Reading an antibody's interface with acylphosphatase

The starting design was an antibody Fv that sat across a helix of acylphosphatase. Its heavy chain covered the target's Tyr and Arg residues near the beginning of that helix and reached a neighbouring strand, while its light chain gathered around the far end. Every structure and binding effect described here is a computational prediction, not a measurement.

The target sequence: MKAKYKITVKGSVQGVGYRYFCYRKAKEYSVKGYAKNNFNGNVDLVVEGEKGLLSDFINDLKIGPANAYVNSVSVEELEFNNEFLDFTIS

The starting design: VH: QVQLVQSGAEVKKPGSSVKVSCKASGGTSNLYLVSWVRQAPGQGLEYLGEVLAGDGYINYNKKFKGRVTITADKSTSTAYMELSSLRSEDTAVYYCARDKSITHTLGNEFAYWGQGTMVTVSS VL: DVVMTQSPLSLPVTLGQPASISCRSSQSVLSRGGNNWLNWFQQRPGQSPRRLIYKASSRASGVPDRFSGSGSGTDFTLKISRVEAEDVGVYYCMQDLQLPATFGQGTKLEIK

Residues are numbered sequentially along each chain, not by an antibody scheme. Heavy Asp55 met the target's Val16, Gly17 and Arg19, and heavy Leu33, Leu52 and Tyr57 surrounded target Tyr20. Heavy Glu109 and light Asp96 formed salt bridges with target Lys27. Each step mutated the best design so far, called the parent sequence, and was compared with it.

Scoring the first step, heavy L106I + light N35K, suggested essentially unchanged predicted binding. Like the leucine, heavy Ile106 rested against target Tyr23, Ala26 and Lys27, but it exchanged a backbone hydrogen bond to target Phe87 for packing. Light Lys35 only grazed target Ser30, to which the asparagine had hydrogen-bonded. Neither mutation was kept.

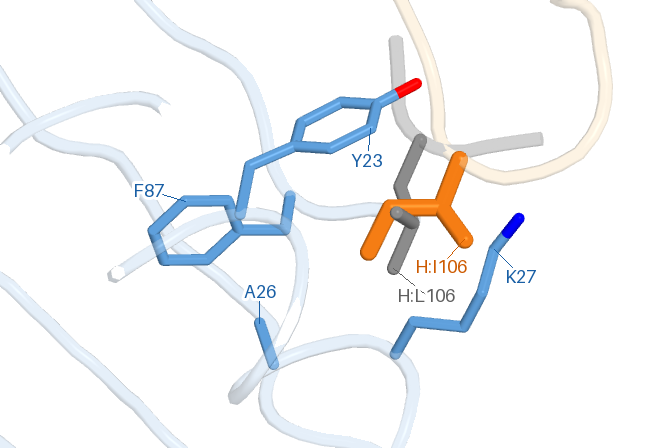
Heavy L106I beside target Tyr23, Ala26, Lys27 and Phe87, with the old side chain gray, the new one orange and target residues blue. Dashes in these pictures mark polar contacts in a single prediction; the description keeps to bonds found in a majority of the models.

In the heavy G54E + heavy I102L variant, predicted recognition of the target was better. Heavy Ile102 had made no steady contact, whereas leucine lay against target Ile89, a natural hydrophobic pairing. Heavy position 54 kept its backbone hydrogen bond to target Arg19. Elsewhere, heavy Asp55 gained a bond to the backbone of target Tyr18, while heavy Leu31 left target Ile89 and heavy Glu50 lost its bond to target Tyr20. Neither mutation could be credited alone, and both entered the parent sequence.

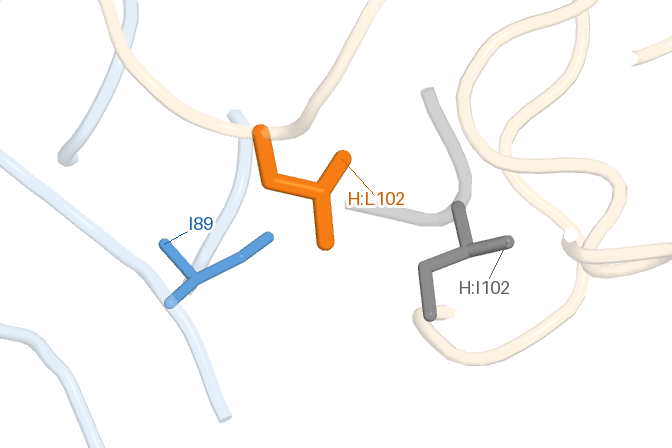
Heavy I102L beside target Ile89, with the old binder laid onto the new pose.

With heavy E54A + light L97I, the binder was predicted to outperform the parent sequence. Both positions held the target through their backbones before and after, heavy 54 at Arg19 and light 97 at Arg24. Light Trp37 gained a hydrogen bond to the backbone of target Lys27, and heavy Asp55 lost its bond to target Tyr18. These shifts did not clearly explain the gain. Both mutations were carried forward.

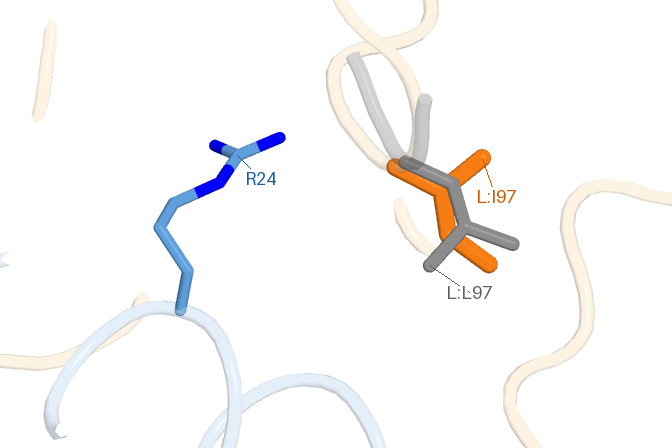
Light L97I beside target Arg24.

Scoring heavy L31Y suggested poorer predicted binding. The leucine had leaned on target Ser90, but the tyrosine only brushed target Arg19. The larger ring may have fitted this edge of the site poorly, although heavy Asp55 did regain its bond to target Tyr18. Leucine stayed.

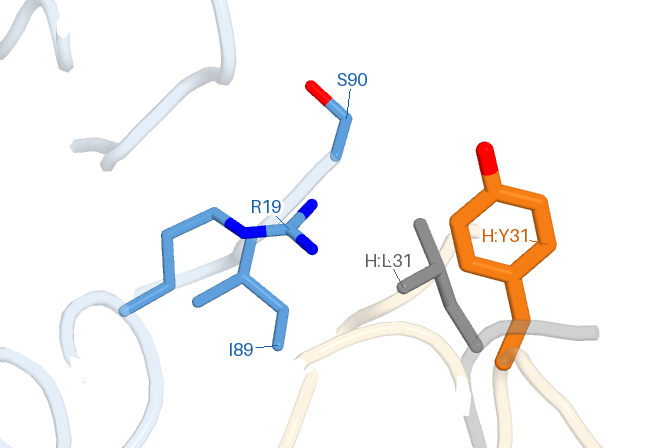
Heavy L31Y beside target Arg19, Ile89 and Ser90.

In the heavy L31E variant, modelled recognition was intact. Glutamate made no lasting contact, and light Trp37 lost its hydrogen bond to target Lys27. Since giving up target Ser90 cost little here, the tyrosine's penalty probably came from something else, perhaps its bulk. The parent sequence was retained.

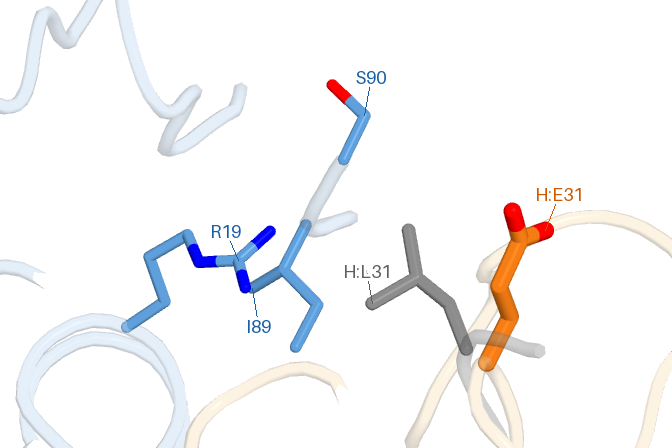
Heavy L31E beside target Arg19, Ile89 and Ser90.

With light W37Q, the binder was computed to perform like the parent sequence. Glutamine still lay against target Lys27 but lacked the tryptophan's hydrogen bond to its backbone. Light Asp96 also lost a backbone bond to that lysine, and light Ile97 and Leu99 let go of target Arg24. Heavy Leu102, meanwhile, gained packing and a backbone bond with target Ile89, which may have compensated. The mutation was not kept.

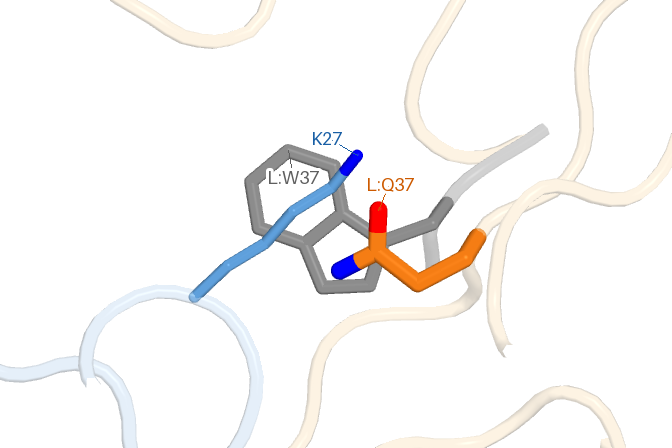
Light W37Q beside target Lys27.

Scoring heavy Y57L pointed to far poorer predicted binding. The tyrosine had rested against target Tyr20, and the leucine variant could not be placed on the target with confidence, leaving no new contacts to inspect. A plausible reading is that this spot needed a broad aromatic face, which a branched aliphatic side chain cannot offer. Tyrosine stayed.

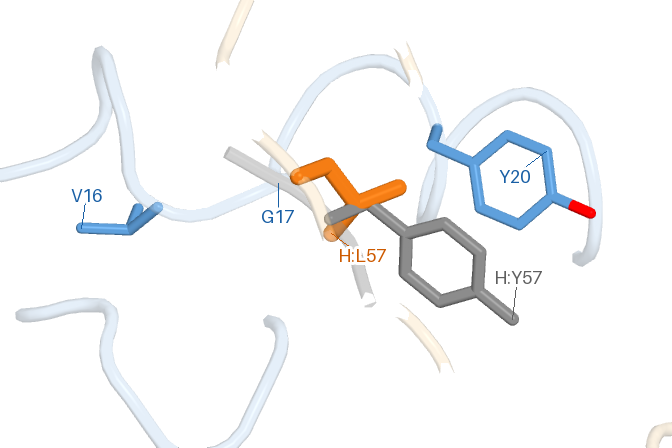
Heavy Y57L beside target Val16, Gly17 and Tyr20.

In the heavy T105G variant, predicted recognition was better. Threonine had pressed against target Asp86, whereas glycine hydrogen-bonded through its backbone to target Tyr23. Heavy Leu102 gained packing with target Tyr20, heavy Leu31 returned to target Ile89, and heavy Asp55 bonded again to the backbone of target Tyr18. Glycine allows backbone angles that threonine resists, so it may have let the heavy chain's third binding loop settle more closely. This variant became the parent sequence.

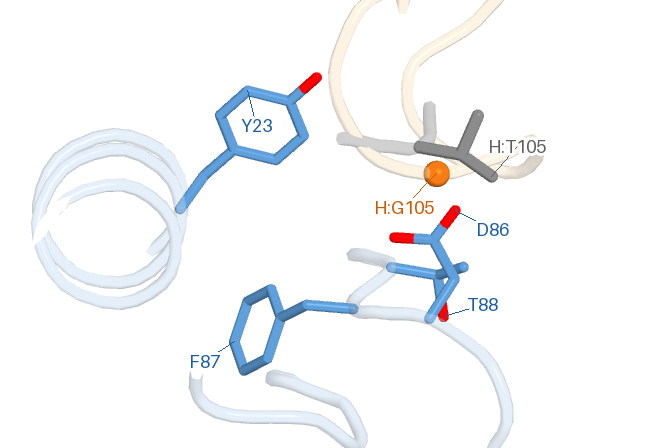
Heavy T105G beside target Tyr23, Asp86, Phe87 and Thr88.

With heavy D55F + heavy E109P, the binder was predicted to fall far below the parent sequence, and no reliable pose emerged. Heavy Asp55 had hydrogen-bonded to the backbone of target Tyr18, Arg19 and Tyr20 and formed a salt bridge with that arginine. Heavy Glu109 had bonded to target Tyr23 and paired with target Lys27. Neither replacement could supply those side-chain interactions, and proline may also have distorted its loop. The two effects could not be separated, and both mutations were dropped.

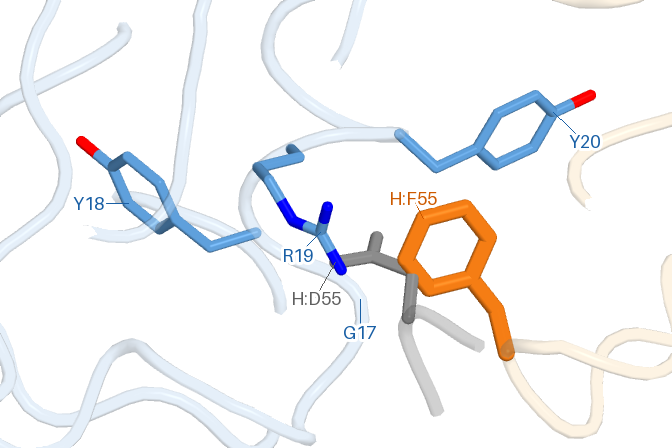
Heavy D55F beside target Gly17, Tyr18, Arg19 and Tyr20.

Scoring heavy D55I alone suggested far poorer predicted binding. Isoleucine kept a backbone bond with target Gly17 and lay against target Gly17, Arg19 and Tyr20, but the salt bridge and the bonds to the helix backbone disappeared. Heavy Ala54 also lost its bond to target Arg19. The first turn of a helix exposes backbone NH groups that suit a small, negatively charged acceptor, so aspartate probably served as a cap that hydrophobic packing could not replace. Aspartate stayed.

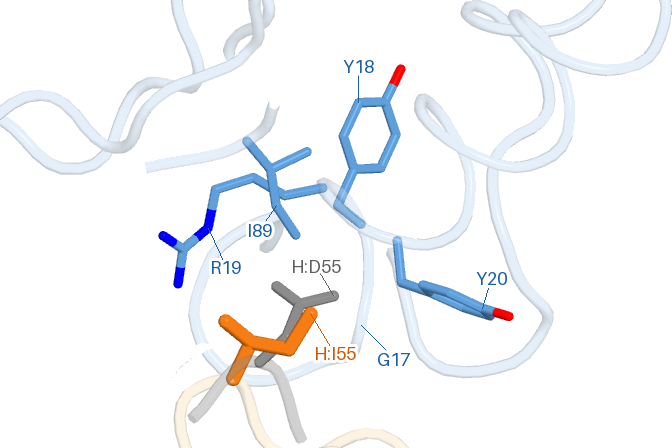
Heavy D55I beside target Gly17, Tyr18, Arg19, Tyr20 and Ile89.

In the heavy L31F + heavy D55G variant, modelled recognition was far poorer. Where leucine had touched target Ile89 and Ser90, phenylalanine reached Arg19, Tyr20 and Ile89. Glycine, however, merely skimmed target Gly15 and Gly17. Backbone bonds also vanished between heavy Ala54 and target Arg19, heavy Leu102 and target Ile89, and light Asp96 and target Arg24. Losing the aspartate cap was a likely cause, though the ring at heavy 31 may have contributed. Neither mutation was kept.

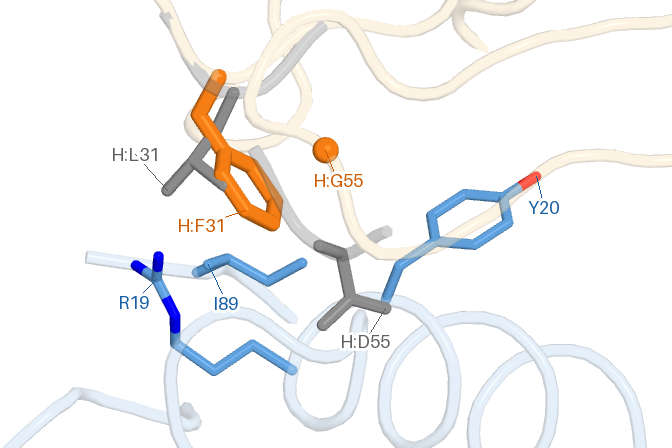
Heavy L31F + heavy D55G beside target Arg19, Tyr20 and Ile89, with the old binder laid onto the new pose.

With light Q98Y, the binder was expected to perform like the parent sequence. Glutamine and tyrosine alike made only glancing contact with target Arg24, so the ring apparently found little to hold. Glutamine stayed.

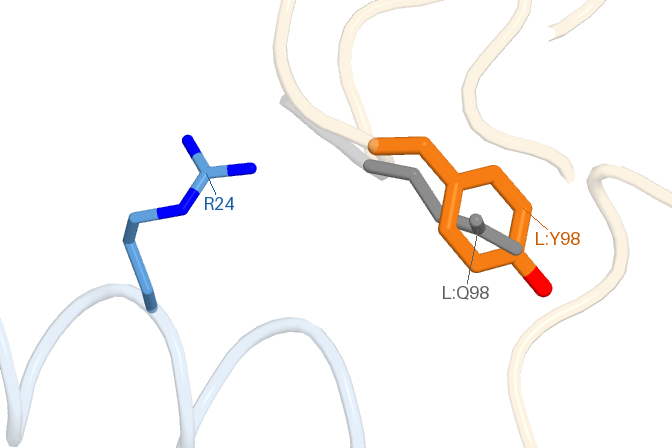
Light Q98Y beside target Arg24.

Scoring heavy D55W + light W37K indicated far poorer predicted binding, with no trustworthy pose. A bulky ring replaced the aspartate at the start of the target helix, and a positive charge replaced the tryptophan that had lain against target Lys27. The missing cap fitted the other results at heavy 55, and repulsion between the lysines may have added to it. Both mutations were discarded.

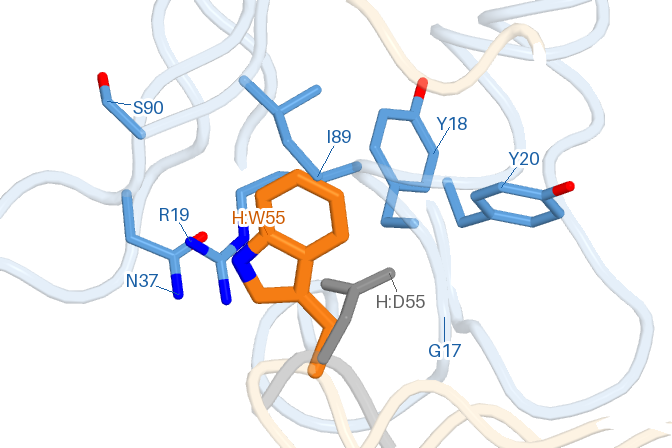
Heavy D55W beside target Gly17, Tyr18, Arg19, Tyr20, Asn37, Ile89 and Ser90, with the variant laid onto the earlier design's pose.

In the light I97L variant, which restored the starting residue, predicted recognition was intact. Leucine kept the backbone bond to target Arg24 and added packing against target Lys27, while light Gly33 lost its backbone bond with target Glu28. The tie hinted that heavy E54A had mattered more in their earlier joint step, although the background had since changed. Isoleucine stayed.

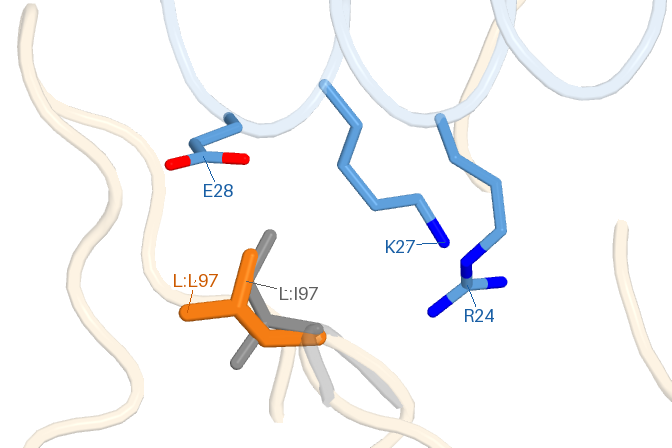
Light I97L beside target Arg24, Lys27 and Glu28.

With heavy Y57P + light Q98S, the binder was predicted to underperform the parent sequence by a wide margin. Proline lost the tyrosine's contact with target Tyr20, and heavy Leu52 left that ring as heavy Ile58 moved against it. Heavy Asp55 traded its backbone bond with target Val16 for new contacts at target Gly15 and Gly17, and heavy Ala54 released target Arg19. Light Ser98 hardly touched target Arg24, just like the glutamine, so proline was the likelier cause, though it was not tested alone. Neither mutation was kept.

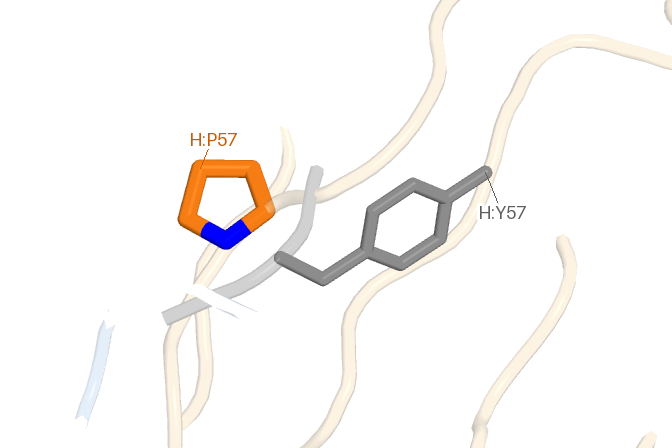
Heavy Y57P with the old binder laid onto the new pose and no target residue close enough to be drawn.

The best design overall was the one reached with heavy T105G. Relative to the start it carried heavy G54A + heavy I102L + heavy T105G + light L97I. Its predicted binding was far better than the starting design's, and its interface was modelled with confidence.

The final design: VH: QVQLVQSGAEVKKPGSSVKVSCKASGGTSNLYLVSWVRQAPGQGLEYLGEVLAADGYINYNKKFKGRVTITADKSTSTAYMELSSLRSEDTAVYYCARDKSLTHGLGNEFAYWGQGTMVTVSS VL: DVVMTQSPLSLPVTLGQPASISCRSSQSVLSRGGNNWLNWFQQRPGQSPRRLIYKASSRASGVPDRFSGSGSGTDFTLKISRVEAEDVGVYYCMQDIQLPATFGQGTKLEIK

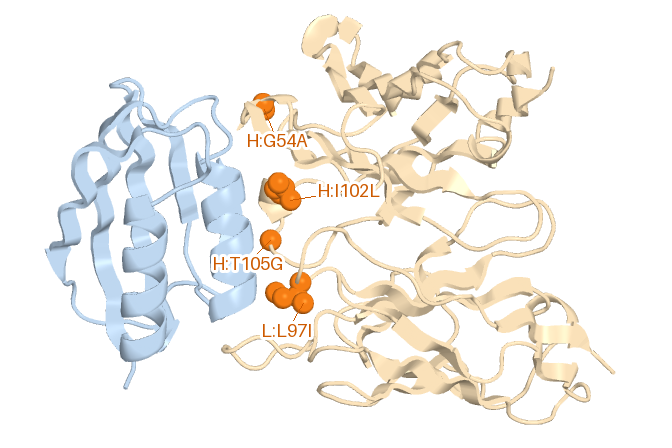
The whole final complex, with the target pale blue, the binder pale orange and the side chains that differ from the start as orange spheres.

Above all, the predictions favored an aspartate at heavy 55, facing the start of the target helix and Arg19, and a tyrosine at heavy 57 against target Tyr20. They also favored glycine at heavy 105, near target Tyr23. A small alanine at heavy 54 and a leucine at heavy 102, packed among target Tyr20, Tyr23 and Ile89, belonged to improved pairs but were never isolated. The acidic heavy Glu109 and light Asp96 flanked target Lys27, and light Arg32 paired with target Asp56, though none was tested alone.

Light 35, 37, 97 and 98 and heavy 31 and 106 each tolerated a substitution without gain. The changes to avoid, on these predictions, were a tyrosine at heavy 31, removal of the ring at heavy 57, and a hydrophobic residue or glycine in place of the aspartate at heavy 55.